Biochemist: The target is bovine NPC intracellular cholesterol transporter 2: EPVKFKDCGSWVGVIKEVNVSPCPTQPCKLHRGQSYSVNVTFTSNTQSQSSKAVVHGIVMGIPVPFPIPESDGCKSGIRCPIEKDKTYNYVNKLPVKNEYPSIKVVVEWELTDDKNQRFFCWQIPIEVEA

The starting antibody Fv, numbered sequentially along each chain, is: VH: QVQLQESGPGLVKPSETLSLTCTVSGFSSGVYFYHWVRQAPGKGLEWLGVIITGGFYSYNTPFTSRLTISVDTSKNQFSLKLSSVTAADTAVYYCARTGLSDEAHWGQGTLVTVSS VL: EIVLTQSPDFQSVTPKEKVTITCRASQSVFEFLHWYQQKPDQSPKLLIKHANELVSGIPSRFSGSGSGTDFTLTINSLEAEDAATYYCQQTMDNPITFGQGTKLEIK

The two are predicted to dock like this:
């Protein structure tokens, strides 16, 4: 489903849409032991040979690394090199491990170019549940 | 019941280091966030910083060069060091602990006066 | 850094009346906005967490609402012991910040 998100600084790209599935209502309620599909449609404002994704969970104002299956954006539905003024679909998963506590947290998702500039940065609140 | 108690000198000379310890009693298992907050006389609350076990932290911007918060989970204590103090650092200092559900427990506060 | 601006700074209120205090964030904090009460010479006391969740042991006359940037603390039928200074706090982003406070007095 398309989700409402906060843009946290998409300096060299423009986010068109963020989809998280399943998320029938926001805040998204994510169950331990399941993985959730993420699809970000964005337009690049720059050329880049590579792309790298980093995800954090923000808890009490502290960004904590949140692992994802693939950190290479070029293996995540994007054909690299990335071209200026082209629109791409970034695709990945958000795994929720069984050992995670029940918590309200903000997910922050970045994709950066080969100069460490952000194609996109977006944030959504989530609730981790059993 | 979780209880927090601040301890340390109530008087600190200008240019020296303000040092406080917060002792946490009661149940203390799991991941916790340890906070220092201060309140100058007649003023509002000012957040100094937060740290979790394992060293992730956030300090309020004006304090980044002077502030150190540390935690010792084996002793159920966390501490504050604020270097190069001036009269502007005179305040009541509170310690607080929050858990993952944002429950909050606060100490009673301790007045620290910075004076010659 | 996210600035929280409360309104009003001060309010004098008759017992049994409804009181509303607002908090505006300079950018979205989603639901990560909390309300504290502080009486003279006491430490702050958490009333409402995550915008609208009443903390256990807090009287039901207290309620919170809002999301994103605009939040409200409501005291329905004010009691004399509610005279205090009220602070909003956000925990969305570094650094954690408080509003400037709203002092509430009884007429």

Structural biologist: All structures and binding effects here are predicted by computation, not measured in a laboratory.

Biochemist: The first design puts tyrosine in place of heavy Phe33, which rests against target Val59, Met60 and Ile62. What happens?

Structural biologist: Predicted affinity falls, so phenylalanine stays. Tyrosine keeps those neighbors, but heavy His35 loses target Met60. The added hydroxyl may fit this greasy patch less comfortably in this sequence.

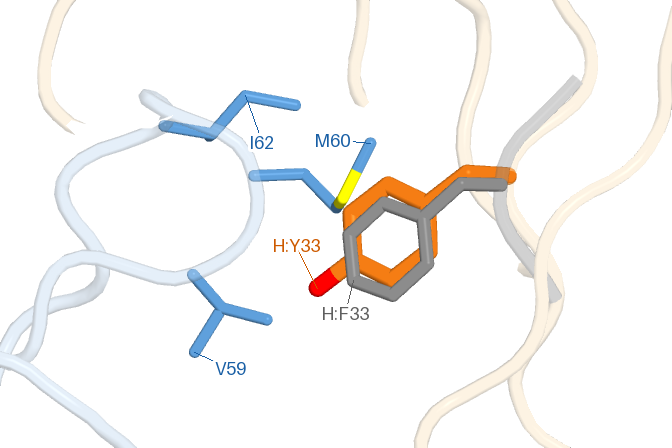
Tyrosine in place of heavy Phe33, with the old side chain gray, the new orange, and target Val59, Met60 and Ile62 blue. Dashes in these pictures mark polar contacts in a single prediction; some don't hold up in repeat predictions, and the text doesn't count them.

Biochemist: And arginine in place of heavy Phe56, which lies against target Pro65?

Structural biologist: Predicted binding is essentially unchanged, and the parent sequence stands. Arginine touches target Ile62 and Pro65, so its hydrocarbon stem may substitute for the ring.

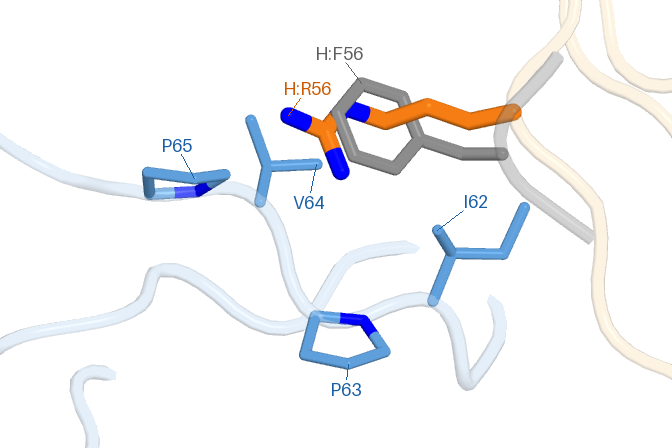
Arginine in place of heavy Phe56, near target Ile62 and Pro65.

Biochemist: Light Asn94, in CDR-L3, grazes target Gly61. What about phenylalanine in its place?

Structural biologist: That scores far below the parent sequence and is dropped. The ring meets target Gly61 and Ile62, but heavy Phe33, His35 and Val50 lose contacts along target Val59, Met60 and Ile62. Its rigid bulk probably disturbs how that stretch sits against the heavy chain.

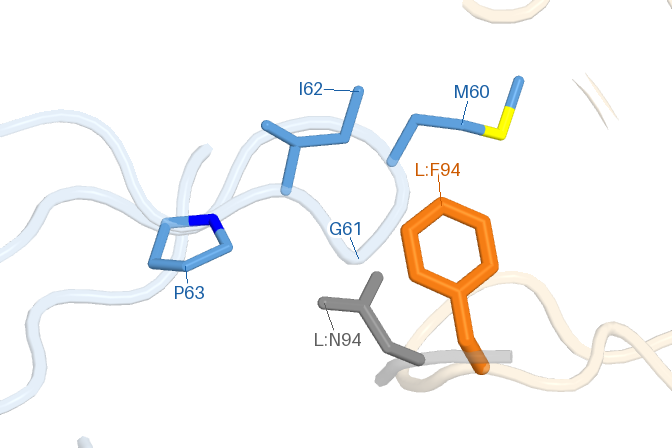
Phenylalanine in place of light Asn94, near target Gly61 and Ile62.

Biochemist: Next come aspartate in place of heavy Ile52, which contacts target Ile62, and methionine in place of heavy Asp102, which has no stable target partner.

Structural biologist: Predicted affinity rises slightly, and both changes enter the parent sequence. Heavy Asp52 only brushes target Ile62, while heavy Met102, in CDR-H3, settles against target Met60. That new hydrophobic contact may outweigh the loosened one, but neither change is tested alone.

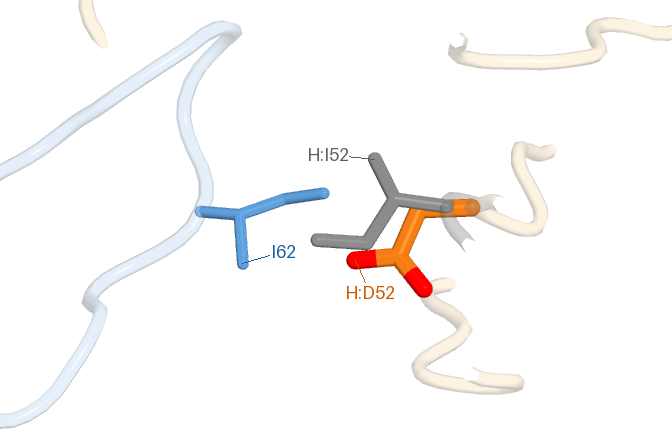
Aspartate in place of heavy Ile52, near target Ile62.

Biochemist: Heavy Phe56 now leans on target Ile62. How does isoleucine fare in its place?

Structural biologist: It is predicted to weaken binding, so phenylalanine remains. Isoleucine still reaches target Ile62, but contacts shift elsewhere, with light Phe30 losing target Val106 and Gln123. The cost may be indirect, since the local contacts don't explain it.

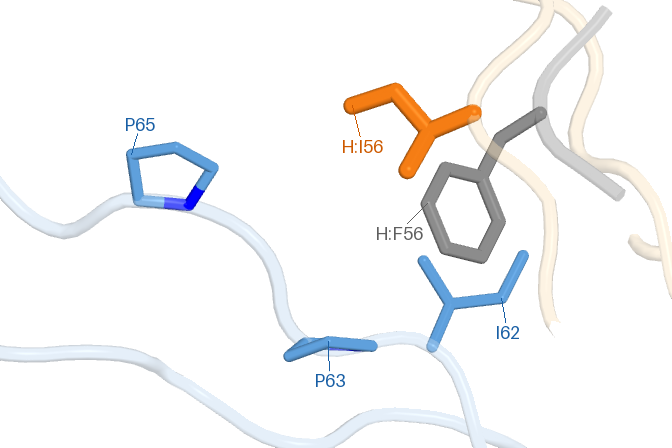
Isoleucine in place of heavy Phe56, near target Ile62 and Pro65.

Biochemist: What about alanine in place of light Met92, which sits against target Val106?

Structural biologist: Predicted binding is slightly improved, and alanine is carried forward. It only skims target Ile58 and Val106. However, heavy Val50 and Asp52 close on target Ile62, and hydrogen bonding to the target Gly61 backbone passes from light Thr91 and Asn94 to heavy Ser58. A smaller side chain may let the target settle toward the heavy chain.

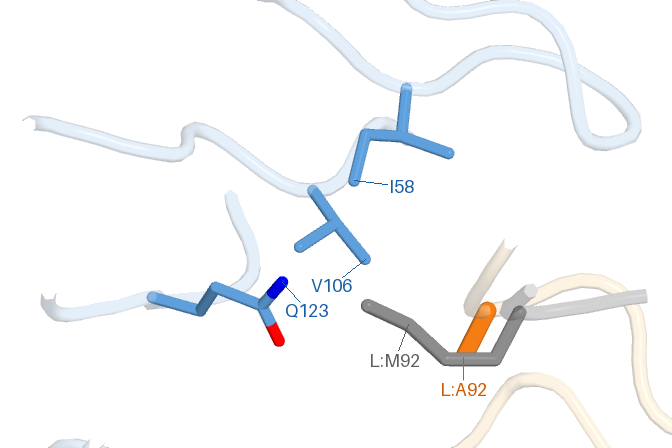
Alanine in place of light Met92, near target Ile58 and Val106.

Biochemist: Suppose arginine goes in place of light Asn94, with its glancing contact to target Gly61.

Structural biologist: That is predicted to strengthen binding, and it joins the parent sequence. Arginine lies along target Gly61 and Pro63 and forms a salt bridge with target Glu108, while light Asp93 gains a hydrogen bond to target Gln123. Unlike phenylalanine, it offers a flexible stem and a positive tip, which probably suit a close-fitting site beside an acid.

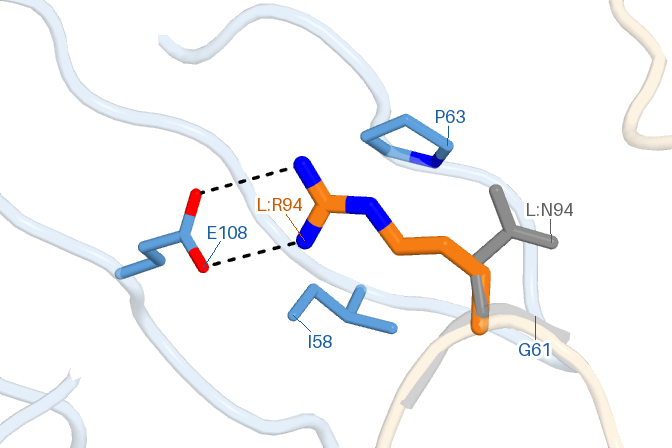
Arginine in place of light Asn94, near target Gly61, Pro63 and Glu108.

Biochemist: And lysine in place of that light Arg94, given its contacts with target Gly61, Pro63 and Glu108?

Structural biologist: The two score about level, and arginine stays. Lysine keeps only target Pro63, while heavy His35 regains target Met60. The salt bridge itself thus seems dispensable, and a long, flexible, positive side chain may be enough.

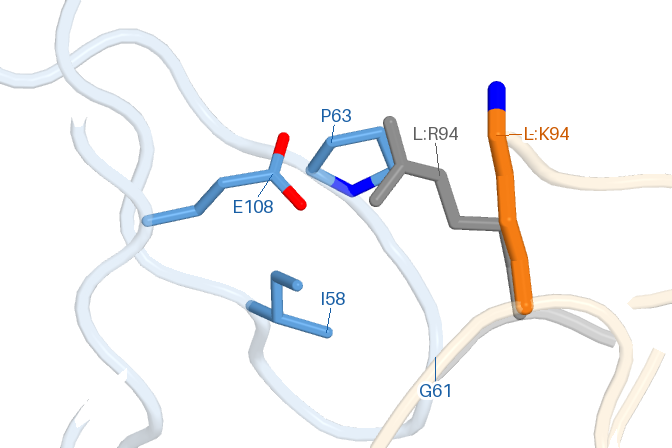
Lysine in place of light Arg94, near target Pro63 and Glu108.

Biochemist: Heavy Asp52 now touches target Ile62. What does arginine do in its place?

Structural biologist: Predicted affinity hardly moves, so aspartate remains. Arginine makes only faint contact with target Ile62 and Val64. Tolerance of either charge suggests that this position contributes little electrostatically.

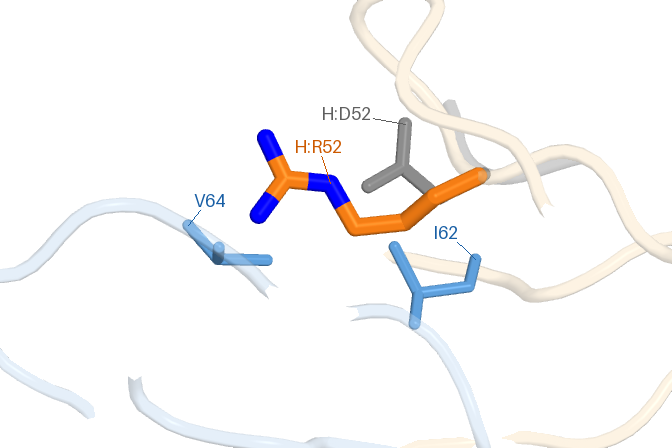
Arginine in place of heavy Asp52, near target Ile62 and Val64.

Biochemist: Take valine in place of heavy Phe56 with asparagine in place of heavy Ser58. Both old residues touch target Ile62; the ring also meets target Pro65, and the serine hydrogen-bonds to target Gly61.

Structural biologist: Predicted binding is about the same, and neither is kept. Asparagine preserves the bond to that backbone, while valine scarcely reaches target Ile62. The ring's packing appears dispensable in this pairing.

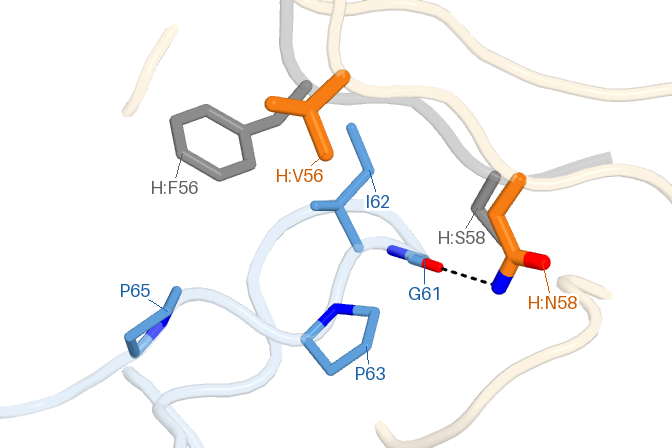
Valine and asparagine in place of heavy Phe56 and Ser58, near target Gly61, Ile62 and Pro65.

Biochemist: What of tyrosine in place of heavy Phe33, on target Val59, Met60 and Ile62, plus lysine in place of heavy Tyr57, which grazes target Ile62?

Structural biologist: The pair scores level with the parent sequence and isn't adopted. Both positions keep their contacts. Tyrosine's earlier penalty doesn't show, which could reflect either the lysine or the intervening changes.

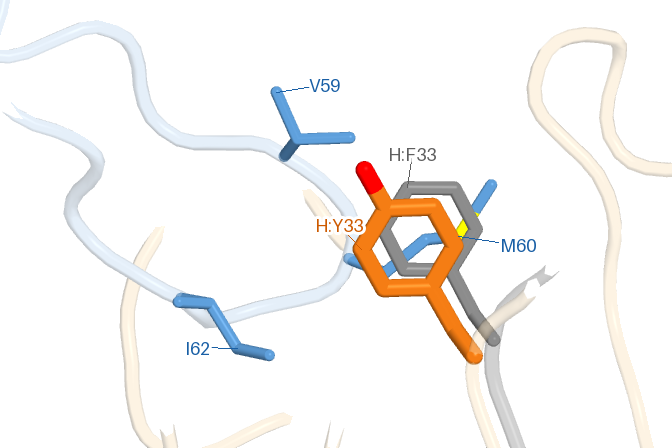
Tyrosine in place of heavy Phe33, near target Val59, Met60 and Ile62.

Biochemist: Now aspartate in place of light Ser28, whose backbone hydrogen-bonds to target Lys6, and glutamine in place of light Asp93, which hydrogen-bonds to target Gln123 but sits near the like-charged target Glu108?

Structural biologist: Predicted binding is reduced, and both are discarded. Light Asp28 keeps the backbone bond, while light Gln93 bonds to target Lys6 instead of Gln123. Heavy Ser58 also loses its bond to target Gly61. These losses may outweigh any relief of charge repulsion, though the two changes can't be separated.

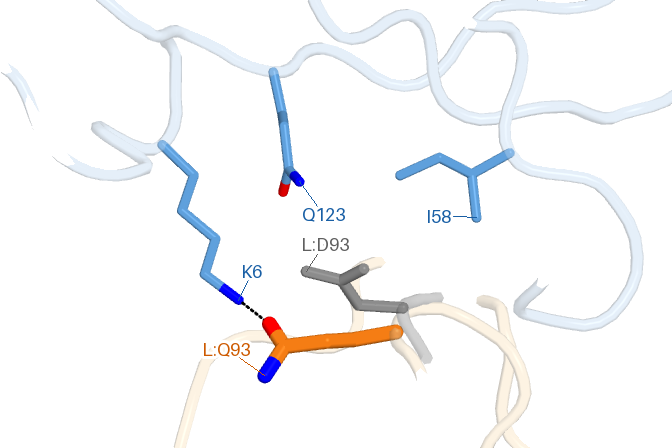
Glutamine in place of light Asp93, near target Lys6 and Gln123.

Biochemist: How about tryptophan in place of heavy Phe33, over target Val59, Met60 and Ile62, with isoleucine in place of heavy Phe56, against target Ile62 and Pro65?

Structural biologist: Predicted affinity holds steady, and both phenylalanines stay. Tryptophan covers the same patch, and isoleucine retains only target Ile62. There seems to be room for a larger ring, though opposing effects could be cancelling.

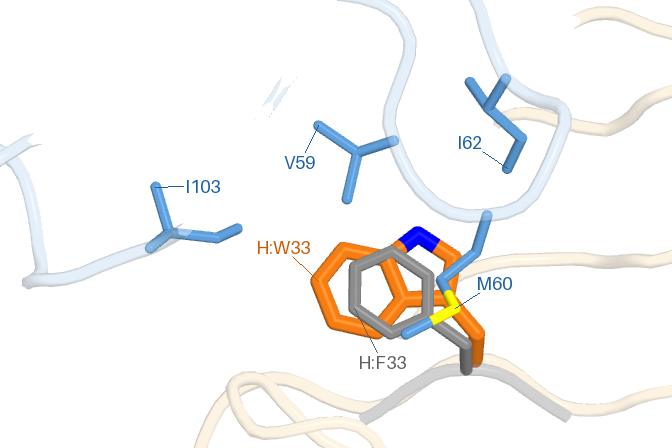
Tryptophan in place of heavy Phe33, near target Val59, Met60 and Ile62.

Biochemist: Light Phe30, in CDR-L1, nestles among target Lys6, Val106, Gln123 and Pro125. What happens with aspartate in its place?

Structural biologist: The design scores below the parent sequence and is set aside. Aspartate holds only target Pro125, and light Gln27 and Ser28 lose contacts with target Lys6. A short, charged group probably can't cover this largely nonpolar surface or brace the loop as the ring does.

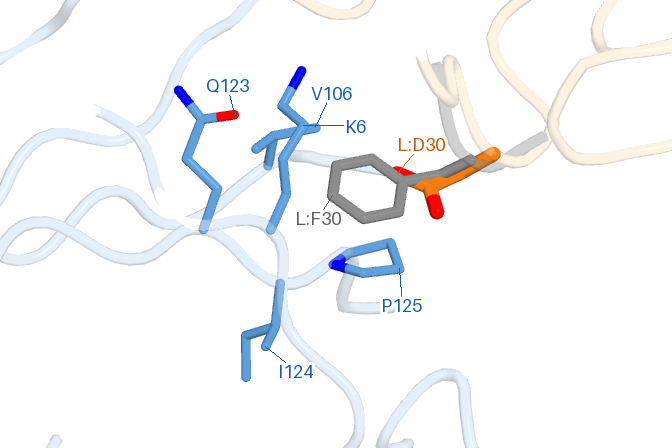
Aspartate in place of light Phe30, near target Lys6, Val106, Gln123 and Pro125.

Biochemist: And valine in place of light Asp93, the hydrogen-bond partner of target Gln123, near target Glu108?

Structural biologist: Predicted affinity falls sharply, so aspartate stays. Valine's side chain cannot form that bond and merely brushes target Lys6 and Gly61, while heavy Asp52, Phe56 and Ser58 all lose contacts. Together with the glutamine design, this suggests that the short, polar aspartate helps position the wider interface.

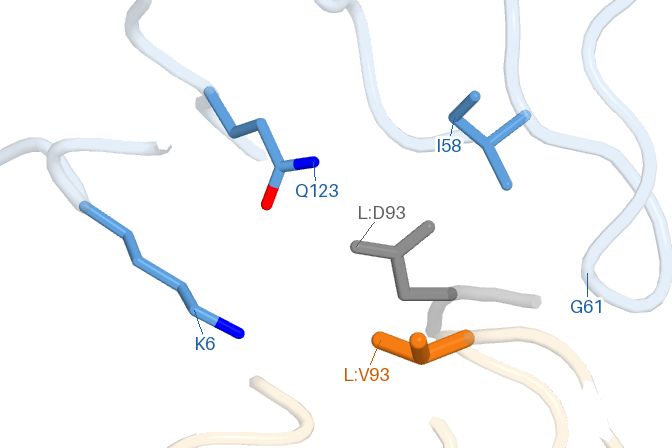
Valine in place of light Asp93, near target Lys6, Gly61 and Gln123.

Biochemist: What about proline in place of light Ser28, with its backbone bond to target Lys6?

Structural biologist: Predicted binding is effectively unchanged, and serine remains. Proline keeps the bond and rests against target Lys6, which gains a salt bridge with light Asp93. Those additions bring no evident benefit.

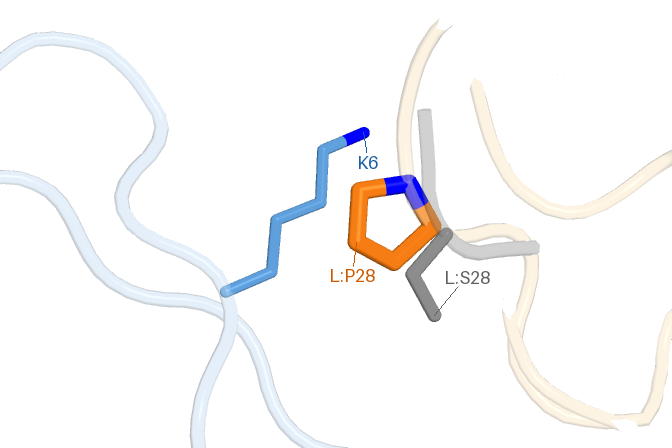
Proline in place of light Ser28, near target Lys6.

Biochemist: And tyrosine in place of the same light Ser28, beside target Lys6?

Structural biologist: It also scores about even and isn't retained. Tyrosine trades the backbone bond for a hydrogen bond to target Lys4 and lies against both lysines. Contacts with such flexible, probably exposed residues may be worth little.

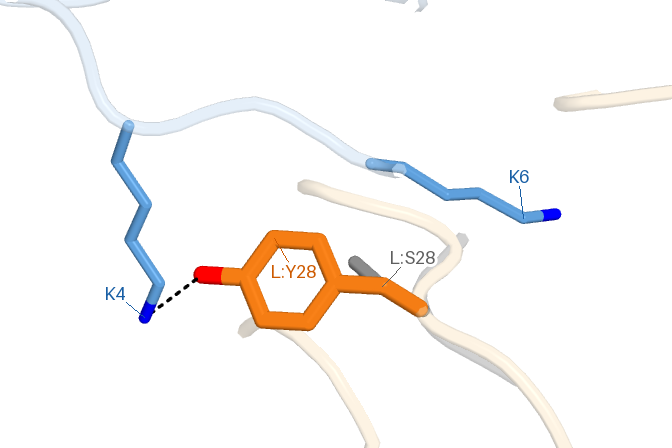
Tyrosine in place of light Ser28, near target Lys4 and Lys6.

Biochemist: Heavy Gly99 only just reaches target Met60. What does asparagine do in its place?

Structural biologist: Predicted affinity is much the same, so glycine stays. Asparagine's contact with target Met60 is equally slight, suggesting that the added side chain finds little to engage.

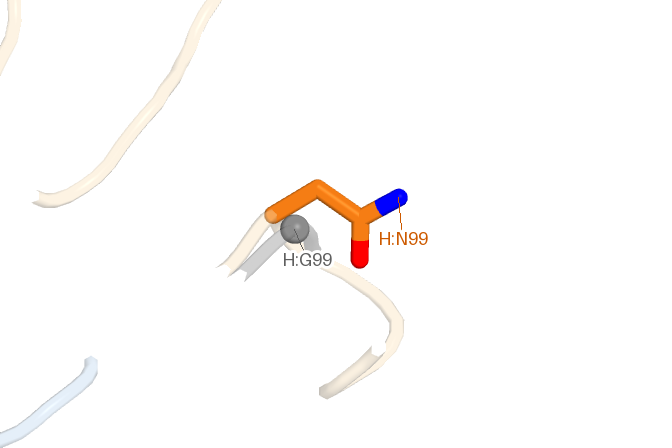
Asparagine in place of heavy Gly99, with no target residue near enough to draw.

Biochemist: Which design comes out best overall?

Structural biologist: The one with aspartate in place of heavy Ile52, methionine in place of heavy Asp102, alanine in place of light Met92 and arginine in place of light Asn94. It scores far above the start, and its interface is predicted with confidence: VH: QVQLQESGPGLVKPSETLSLTCTVSGFSSGVYFYHWVRQAPGKGLEWLGVIDTGGFYSYNTPFTSRLTISVDTSKNQFSLKLSSVTAADTAVYYCARTGLSMEAHWGQGTLVTVSS VL: EIVLTQSPDFQSVTPKEKVTITCRASQSVFEFLHWYQQKPDQSPKLLIKHANELVSGIPSRFSGSGSGTDFTLTINSLEAEDAATYYCQQTADRPITFGQGTKLEIK

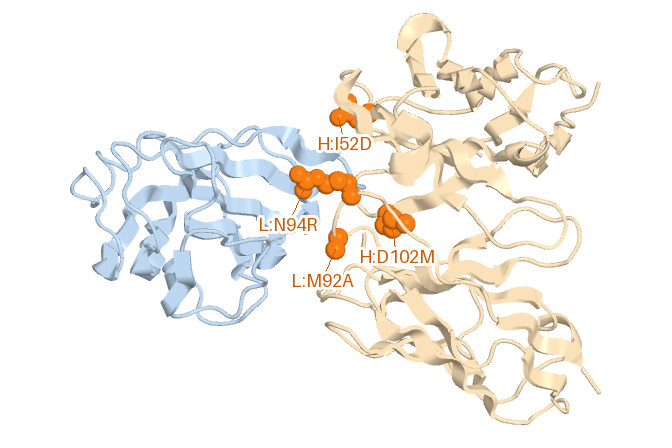
The final complex, with the target pale blue, the antibody pale orange and the changed side chains as orange spheres.

Biochemist: So what does this target want from a binder?

Structural biologist: The predictions favor hydrophobic cover over two patches. Target Val59, Met60 and Ile62 take an aromatic ring at heavy position 33, with heavy Met102 and light Ile96 also around target Met60. The target strand surface around Val106 and Pro125 takes light Phe30 and Phe32. Polar contacts complete the modelled interface, including light Glu53 with target Lys4's distant neighbor in sequence, Lys104, although that pairing is untested.

In CDR-L3, they slightly favor a small residue at light position 92, and more plainly favor aspartate at 93, facing target Gln123, and arginine or lysine at 94, beside target Pro63. Light position 28 and heavy positions 52 and 99 tolerate the alternatives tried.

They argue most strongly against valine at light 93 and phenylalanine at light 94, and also against aspartate at light 30. Tyrosine at heavy 33 and isoleucine at heavy 56 each reduce predicted binding alone but appear in neutral pairs, so they need judging in the context of the surrounding sequence.